The target is the ascorbate-specific PTS system EIIA component from Bacillota.

Target sequence: MASVLQKIVERGHYKFVDSVSSWQEAVKLSTESLVKTGYVDEDYYKQIVSCIEEYGPYVVFDHYVAMPHSQEDASGVHKTSVGFMRVKEDVDFGVDEDGERKVARLFFTLASCNPDEHTDNIASLMGIFTNEPLLDALMEAETPEDILAAEEKYPCEEDF

Starting binder: NKKKLERVKNQMKELIKEQRKQLKEVEEDDDDDDKDEKYSKIYRAFYRQLFPLMKLWEKVRKQ

Predicted starting complex, target first:
């Protein structure tokens, strides 16, 4: 069965950039491959930005990884997937309610309209987020082939 | 610290297992007209439980 990273590559749901002007731009760019392939509407990112502005940067975890997502209905989502983006420079989300600065370089943006696939994607992402050697390798990725090579070198040990 | 990390990881696994069960119960209710709202409530509750566990895992790992 194809991994979430294999699906990202197979579906063309990836983007590599050097820097972005803001975290809002990062979220928008992280959905771009999903828009281009018809998985989400062009304005889908606005739901995610609104959620982050209202709830704060809780989508950002340690080790430079973010999982942008909407907490609303599947409005504007036509197929379930994960959009991957690697940014070379830190993307600053500001400070959370505990005073901790939140920064990311890796973006795994969720689009969900199929509950079973969505849960499977989250389970797979938890495995990736707890695999720091894999995250380090993904932060250096320049091509989709680099994504697959990183997974082969640092495979996740078990499914969630 | 390894045992503590494993316990937190197992808590995340159980949370995902419970989410699968809840989603299946909504899917199998053929006469429910508001499934989309029920899915959204399940997802919101799931994120509220999952993200603190990830934060705990990160805190323990740094020790």
């Amino acid at each position: 069965m194809a991994s979430v990273l294999q699906k990202i590559v197979e579906r063309g749901h990836y983007k590599f950039v050097d820097s972005v002007s803001s975290w809002q731009e990062a979220v928008k760019l992280s959905t771009e491959s999903l828009v281009k392939t018809g998985y989400v509407d062009e304005d889908y990112y606005k739901q995610i930005v609104s959620c982050i502005e209202e709830y704060g940067p809780y989508v950002v975890f340690d080790h430079y990884v973010a999982m942008p997502h909407s907490q609303e209905d599947a409005s504007g989502v036509h197929k379930t997937s994960v959009g991957f983006m690697r940014v070379k420079e830190d993307v600053d989300f500001g400070v959370d309610e505990d005073g901790e600065r939140k920064v990311a370089r890796l973006f795994f943006t969720l689009a969900s309209c199929n509950p079973d696939e969505h849960t499977d994607n989250i389970a797979s992402l938890m495995g990736i987020f707890t695999n720091e050697p894999l995250l380090d390798a993904l932060m250096e990725a320049e091509t989709p082939e680099d994504i697959l090579a990183a997974e082969e070198k640092y495979p996740c040990e078990e499914d969630f | 610290n390894k045992k503590k990390l494993e316990r937190v990881k197992n808590q995340m696994k159980e949370l995902i297992k419970e989410q699968r069960k809840q989603l299946k119960e909504v899917e199998e209710d053929d006469d429910d007209d508001d499934k989309d709202e029920k899915y959204s409530k399940i997802y919101r509750a799931f994120y509220r439980q999952l993200f603190p566990l990830m934060k705990l895992w990160e805190k323990v790992r740094k020790q």

Every structure and effect reported here comes from computation, not measurement.

## Arg44 and Tyr47

The starting binder is the first baseline, the design each candidate has to beat. On its second helix, Arg44 lies against the target's Gln71, while Tyr47 touches the target's His69 and Ile122 and hydrogen-bonds to His118. What do Arg44→Asn and Tyr47→Ala do?

Computed binding goes down. Asn44 only grazes Gln71, and Ala47 keeps no steady contact. Losing the large ring probably leaves a gap, though either substitution could contribute.

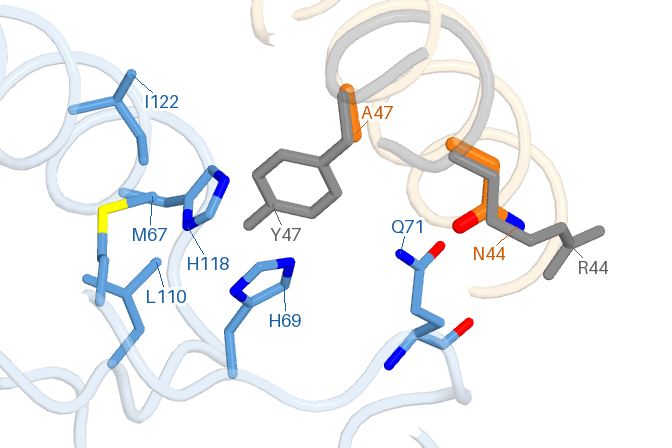
Tyr47→Ala and Arg44→Asn near the target's His69, Gln71, His118 and Ile122, with old side chains gray, new ones orange and target residues blue. Dashes in these pictures mark polar contacts in a single prediction; the text goes by what most predictions agree on, which may be fewer bonds.

## Lys13, Tyr39 and Tyr47

Lys13, on the first helix, forms a salt bridge with the target's Glu158 and touches Phe160. Tyr39, on the second, rests on the target's Pro115. How does a candidate with Lys13→Arg, Tyr39→Asp and Tyr47→Trp compare?

Computed binding is about unchanged, and the baseline stays. Arg13 keeps both partners, Asp39 loses contact, and Trp47 spreads across the target's Met67, His69, Gln71, Leu110 and Ile122 without the hydrogen bond to His118. The site seems to accept a bigger ring, although gains and losses may be cancelling.

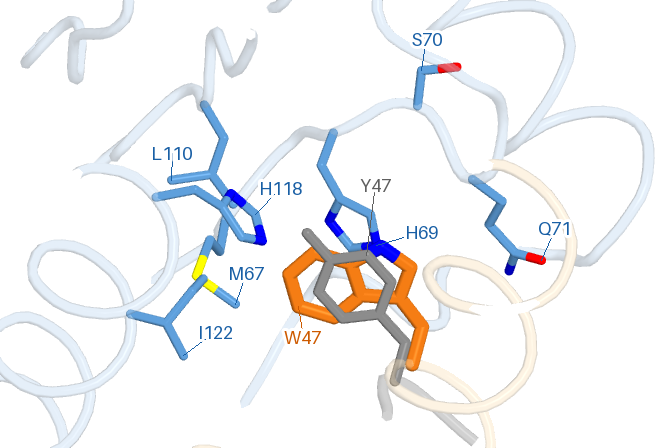
Tyr47→Trp among the target's Met67, His69, Gln71, Leu110 and Ile122.

## Lys13, Lys55 and Trp57

On the second helix, Lys55 pairs with the target's Asp96 and Asp98, and Trp57 lies on Thr130. What follows from Lys13→Val, Lys55→Tyr and Trp57→Gln?

This is a far poorer predicted binder, with no reliable placement on the target. Removing two positive charges that faced acidic residues is a plausible cause, but the loss of the tryptophan cannot be separated from it.

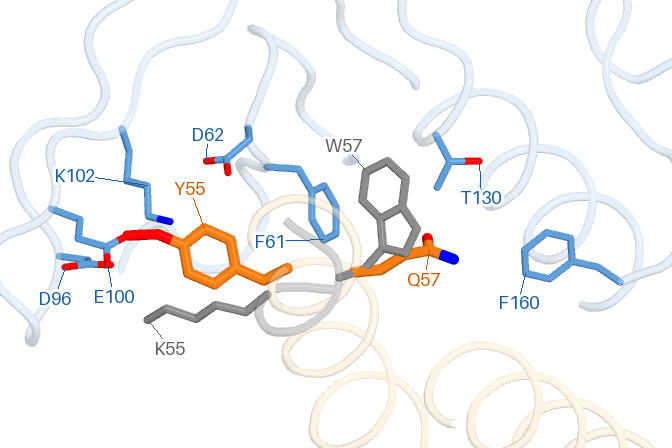
Lys55→Tyr and Trp57→Gln with the target's Phe61, Asp96 and Thr130.

## Ile16 and Leu23

In the first helix, Ile16 touches the target's Ala123 and Phe160, and Leu23 touches Pro115. What happens with Ile16→Asn and Leu23→Thr?

Computed binding falls sharply, and the arrangement of the complex becomes uncertain. Both substitutions put polar groups against nonpolar partners, which likely makes these surfaces less favorable to bury.

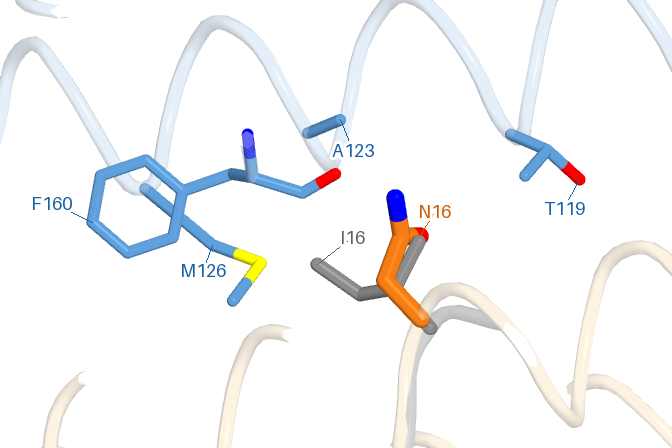
Ile16→Asn beside the target's Ala123 and Phe160.

## Arg20, Tyr47 and Leu50

Arg20, in the first helix, lies on the target's Thr119 and pairs with Asp120. Leu50, one turn along the second helix from Tyr47, meets the target's Met126. What is the effect of Arg20→Lys, Tyr47→Phe and Leu50→Ala?

The candidate is a much poorer predicted binder and has no dependable bound position. Lysine keeps the charge and phenylalanine the ring, so the most drastic change is the loss of bulk at 50. That is a suspect only, since the other two also give up hydrogen-bonding groups.

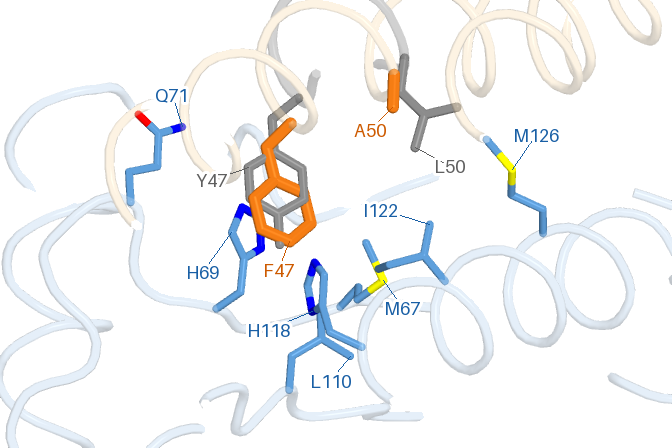
Tyr47→Phe and Leu50→Ala facing the target's His69, His118, Ile122 and Met126.

## Tyr47, Leu50 and Glu58

Glu58, on the second helix, touches the target's Phe61 and hydrogen-bonds to the backbone of Asp62, close to that residue's like charge. How do Tyr47→Leu, Leu50→Lys and Glu58→Arg fare together?

Computed binding drops steeply, leaving no trustworthy complex to inspect. A charge against the target's Met126 and a missing ring at 47 could outweigh any benefit from reversing the charge at 58.

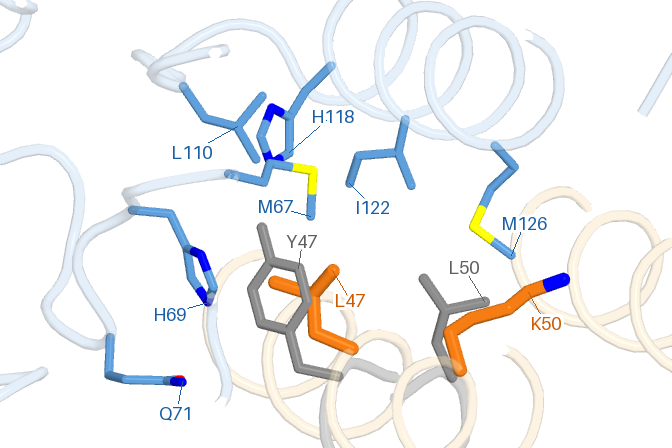
Tyr47→Leu and Leu50→Lys near the target's His69, Ile122 and Met126.

## Ser40 and Tyr47

Ser40, on the second helix, just brushes the target's Glu72 and Asp73. What comes of Ser40→Thr with Tyr47→Gly?

The result is a poorer predicted binder. Thr40 grazes only Asp73, Gly47 has no steady partner, and the binder's Lys55 loses its salt bridge to the target's Asp98. Alongside the alanine candidate, this suggests that position 47 needs bulk. Glycine may also loosen the helix.

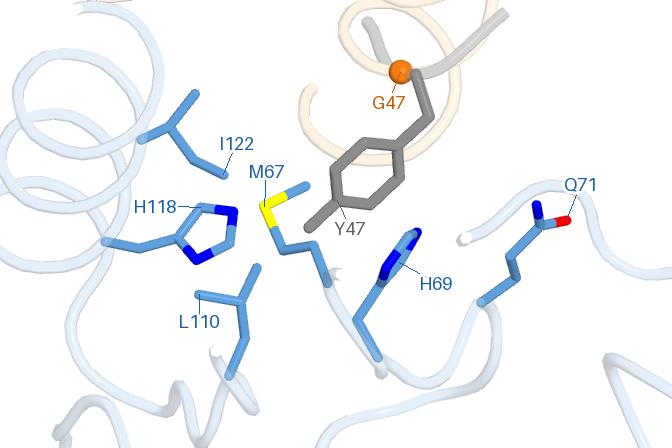
Tyr47→Gly opposite the target's His69, His118 and Ile122.

## Lys13, Asp36 and Tyr43

On the second helix, Asp36 has no steady target contact, while Tyr43 lies against the target's Pro115 and His118. What do Lys13→Leu, Asp36→Ala and Tyr43→Lys bring?

Computed binding goes down a long way, and the binder cannot be placed with confidence. A flexible, charged lysine is probably a poor substitute for a ring against proline and histidine. Position 13 also loses its charge again, which may add to the damage.

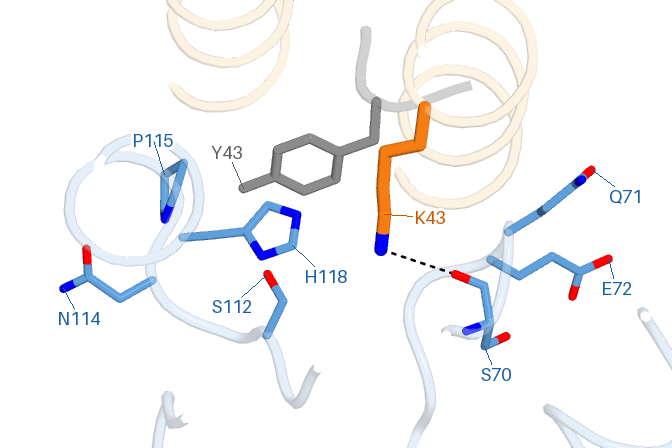
Tyr43→Lys beside the target's Pro115 and His118.

## Trp57

Trp57 touches only the target's Thr130, with the acidic Glu132 nearby. What does Trp57→Arg do alone?

Computed binding goes up greatly, and this candidate becomes the baseline. Arg57 still lies on Thr130, but also hydrogen-bonds to its backbone and forms a salt bridge with Glu132. Other contacts shift, including a new salt bridge from the binder's Lys13 to the target's Asp159. Arginine likely suits this polar spot because its stem preserves the packing while its tip supplies charge and hydrogen bonds.

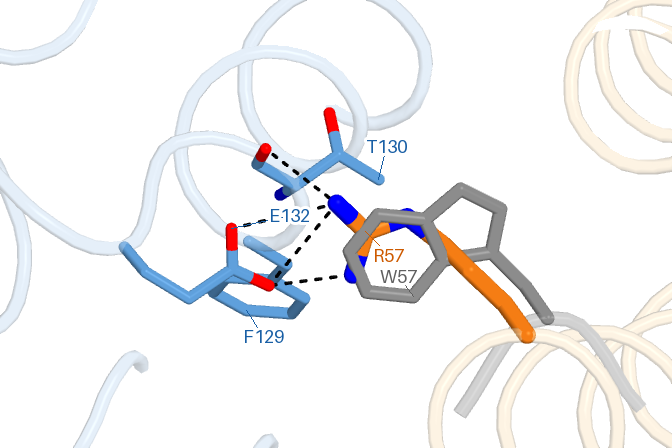
Trp57→Arg with the target's Phe129, Thr130 and Glu132.

## Met54

Met54, on the second helix, sits against the target's Phe61. What happens with Met54→Lys?

This single substitution makes a far poorer predicted binder, with no convincing fit to the target. The two side chains are similar in length, so the likely cost is burying a charge on a hydrophobic surface.

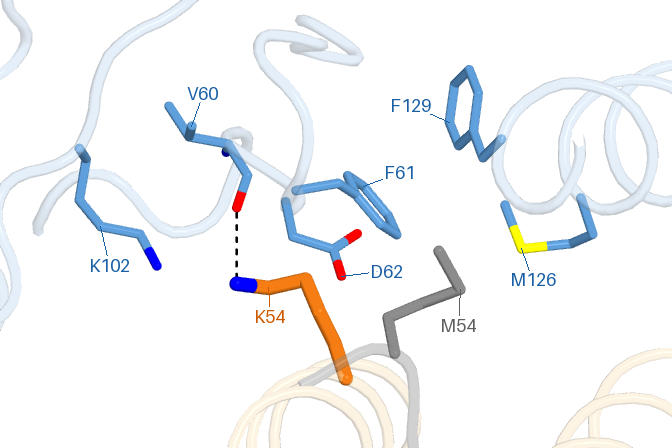
Met54→Lys near the target's Phe61, Met126 and Phe129.

## Gln19, Arg20 and Leu50

Gln19, on the first helix, skims the target's His118, Thr119 and Ile122. Arg20 still pairs with the target's Asp120, and Leu50 covers Met126. How does Gln19→Val with Arg20→Met and Leu50→Glu turn out?

Computed binding is much lower, and the binder's position is unresolved. Methionine cannot form the salt bridge, and glutamate brings a charge to a nonpolar contact. All three replacements of Leu50 accompany large drops, though none is tested alone.

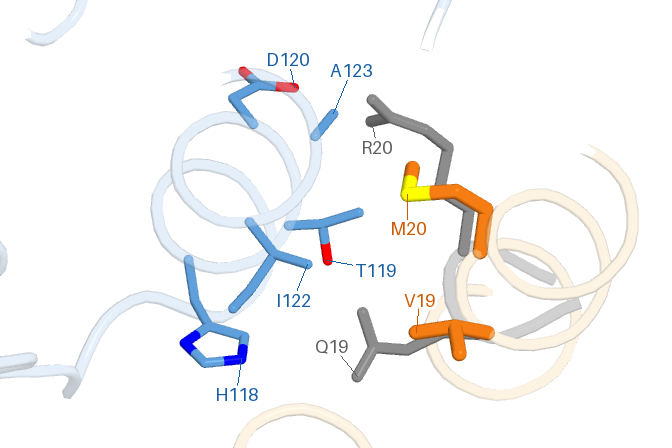
Arg20→Met and Gln19→Val, laid onto the earlier design's pose, near the target's Thr119, Asp120 and Ile122.

## Lys9, Met12 and Arg57

In the first helix, Lys9 pairs with the target's Glu157 and touches Phe160, while Met12 touches Met126 and Phe160. Arg57 holds the target's Thr130 and Glu132. What is the effect of Lys9→Ser, Met12→Leu and Arg57→Tyr?

The candidate is a far poorer predicted binder. Ser9 hydrogen-bonds to the target's Glu158, Leu12 keeps only Phe160, and Tyr57 merely rests on Thr130, as tryptophan did. Losing arginine's polar contacts probably explains much of the drop, although the salt bridge at 9 goes too.

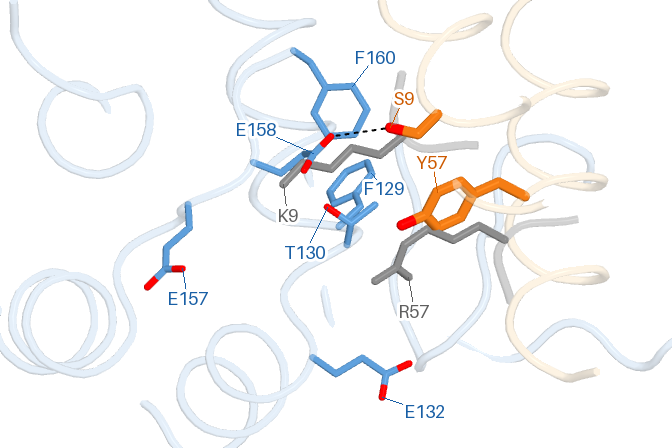
Arg57→Tyr and Lys9→Ser with the target's Thr130, Glu132, Glu157, Glu158 and Phe160.

## Gln19, Arg44 and Glu58

Gln19 has only glancing contacts, and Arg44 touches the target's Gln71 and hydrogen-bonds to its backbone. Glu58 lies against the target's Asp62 and near Glu132. What do Gln19→Asn, Arg44→Lys and Glu58→Gly do?

Computed binding goes up, and all three enter the baseline. Asn19 hydrogen-bonds to the target's Thr119, while Lys44 and Gly58 hardly reach Gln71 and Asp62. The binder's Tyr43 also gains hydrogen bonds to the target's Thr119 and the backbone of Pro115. Removing a negative charge from acidic surroundings may help, as may the new bonds, but no substitution can be credited alone.

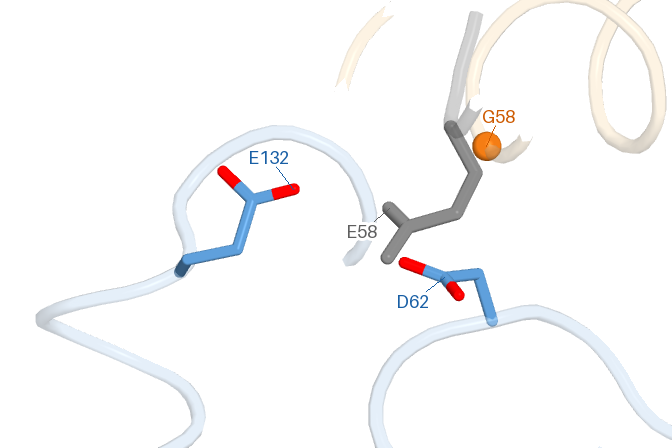
Glu58→Gly beside the target's Asp62 and Glu132.

## Asp32

Asp32 lies in the loop between the binder's helices and has no steady target contact. How does Asp32→Gly compare?

Computed binding holds about level, so the baseline stays. Gly32 makes no contact either, and the position is probably too remote to matter much.

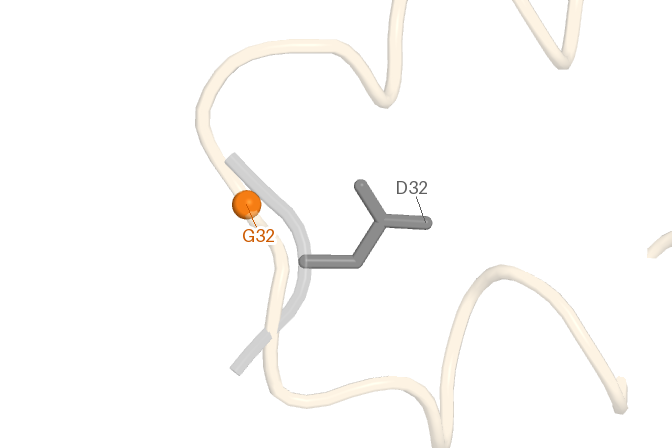
Asp32→Gly, with no target residue close enough to be drawn.

## Met12 and Tyr43

Met12 touches the target's Met126 and Phe160. Tyr43 lies on the target's Pro115 and His118 and makes its two hydrogen bonds. What follows from Met12→Leu and Tyr43→Phe?

This is a better predicted binder, and it becomes the baseline. Leu12 keeps Phe160, and Phe43 keeps its packing without the hydrogen bonds. The binder's Phe51 also reaches the target's Val59. The ring at 43 appears to matter more than its hydroxyl, but the contacts do not clearly explain the gain. Leu12's presence here also suggests that it was not the main trouble when combined with Ser9 and Tyr57.

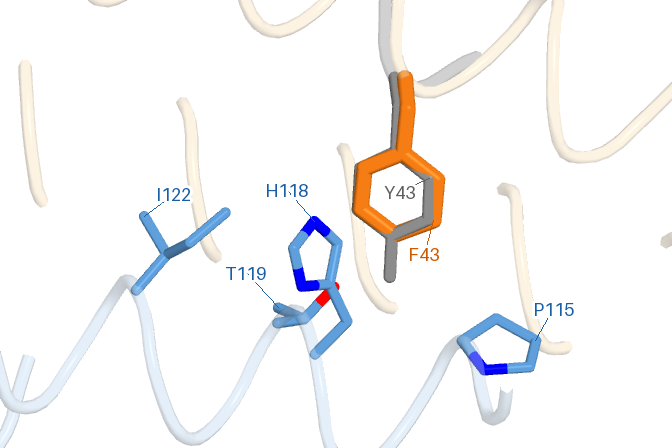
Tyr43→Phe with the target's Pro115, His118, Thr119 and Ile122.

## Leu23, Phe46 and Lys59

Leu23 rests on the target's Pro115. On the second helix, Phe46 meets the target's Ile122 and Lys59 pairs with Asp98. What comes of Leu23→Val, Phe46→Leu and Lys59→Arg?

Computed binding goes down. Val23 and Leu46 keep their partners, but Arg59 trades the salt bridge for contact with the target's Glu100, and the binder's Lys55 loses the target's Glu97. Weaker pairing with this acidic patch, looser packing by smaller side chains, or both could be responsible.

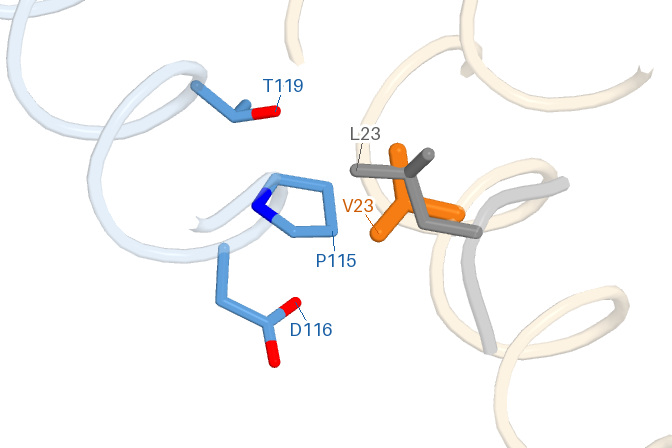
Leu23→Val near the target's Pro115, Asp116 and Thr119.

## Asn1, Glu27 and Lys59

Asn1, at the binder's tip, has no steady partner, and Glu27, on the first helix, sits near the like charge of the target's Asp116. How do Asn1→Ser, Glu27→Arg and Lys59→Arg fare?

The candidate is a poorer predicted binder, even though Arg27 forms a salt bridge with Asp116. Ser1 stays out of contact, Arg59 only brushes the target's Glu100, and Arg57 loses its hydrogen bond to the target's Thr130 backbone. Suspicion falls on the recurring Lys59→Arg, which may mask any benefit at 27.

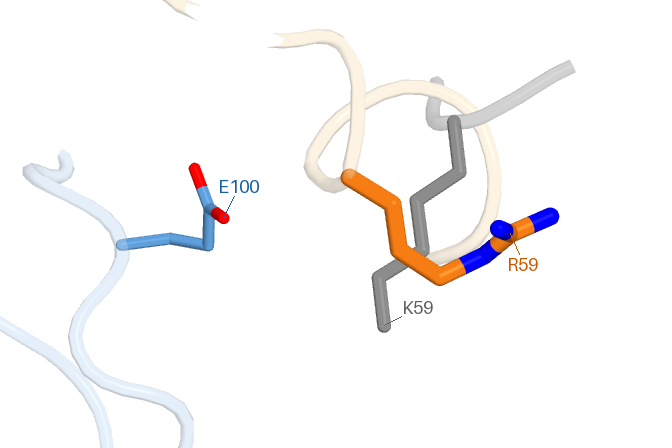
Lys59→Arg near the target's Glu100, with the old binder laid onto the new pose.

## Lys59 and Lys62

Lys59 pairs with the target's Asp98, while Lys62, near the end of the second helix, only grazes Asp62. What happens with Lys59→Arg and Lys62→Arg?

Computed binding declines. Arg59 barely reaches the target's Asp62, Arg62 has no steady contact, and the binder's Lys55 and Arg57 each lose a polar link. All three Arg59 candidates lose the Asp98 salt bridge and fare worse, suggesting that side-chain shape matters here as well as charge.

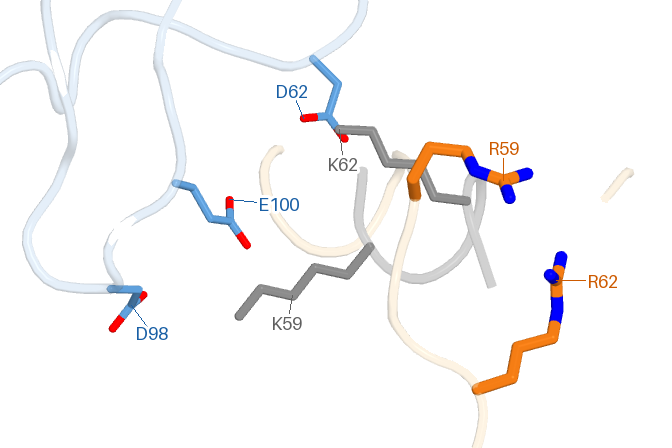
Lys59→Arg and Lys62→Arg with the target's Asp62, Asp98 and Glu100.

## Lys9, Leu23 and Lys55

Lys9 touches the target's Phe160, Leu23 touches Pro115, and Lys55 pairs with Asp96, Glu97 and Asp98. What is the effect of Lys9→His, Leu23→Thr and Lys55→Arg?

Computed binding falls sharply. The binder shifts, none of the new residues holds a steady contact, and its Ile16 and Leu50 leave the target's Phe160 and Met126. Disturbing three separate footholds probably unseats it, though their shares are unknown.

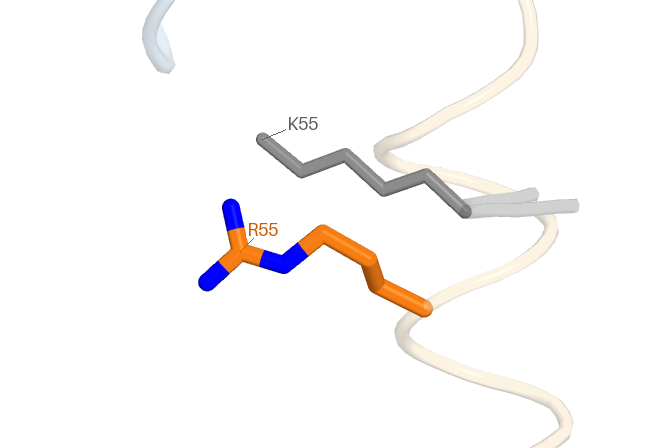
Lys55→Arg, with the old binder laid onto the new pose and no target residue close enough to be drawn.

## What the predictions favor

The best design carries Met12→Leu, Gln19→Asn, Tyr43→Phe, Arg44→Lys, Trp57→Arg and Glu58→Gly. It is a far better predicted binder than the start, with a confidently modelled interface.

Final binder: NKKKLERVKNQLKELIKENRKQLKEVEEDDDDDDKDEKYSKIFKAFYRQLFPLMKLRGKVRKQ

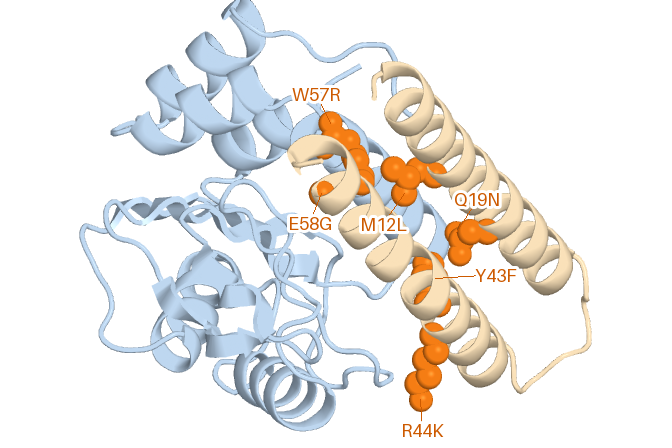
The whole final complex, with the target pale blue, the binder pale orange and side chains that differ from the start as orange spheres.

The predictions favor a hydrophobic center. The binder's Phe46, Leu50, Phe51 and Met54 cover the target's Ile122, Met126 and the patch around Phe61, with Phe51 never varied. Leu12, Ile16 and Leu23 extend the packing to the target's Phe160, Ala123 and Pro115. Aromatic rings suit binder positions 43 and 47, near the target's His118 and His69.

Around that center, they favor positive side chains facing acidic ones. The clearest case is the binder's Arg57, against the target's Thr130 and Glu132. Less directly, they support Lys55 and Lys59 at the target's Asp96 to Asp98, Arg20 at Asp120, and a positive residue at binder position 13. Asn19 and an uncharged position 58 belong to a favorable combination.

They argue against a charge at binder position 54 and, on the evidence of combined substitutions, against small or charged residues at 50, tiny ones at 47, polar ones at 16 and 23, and arginine in place of lysine at 59.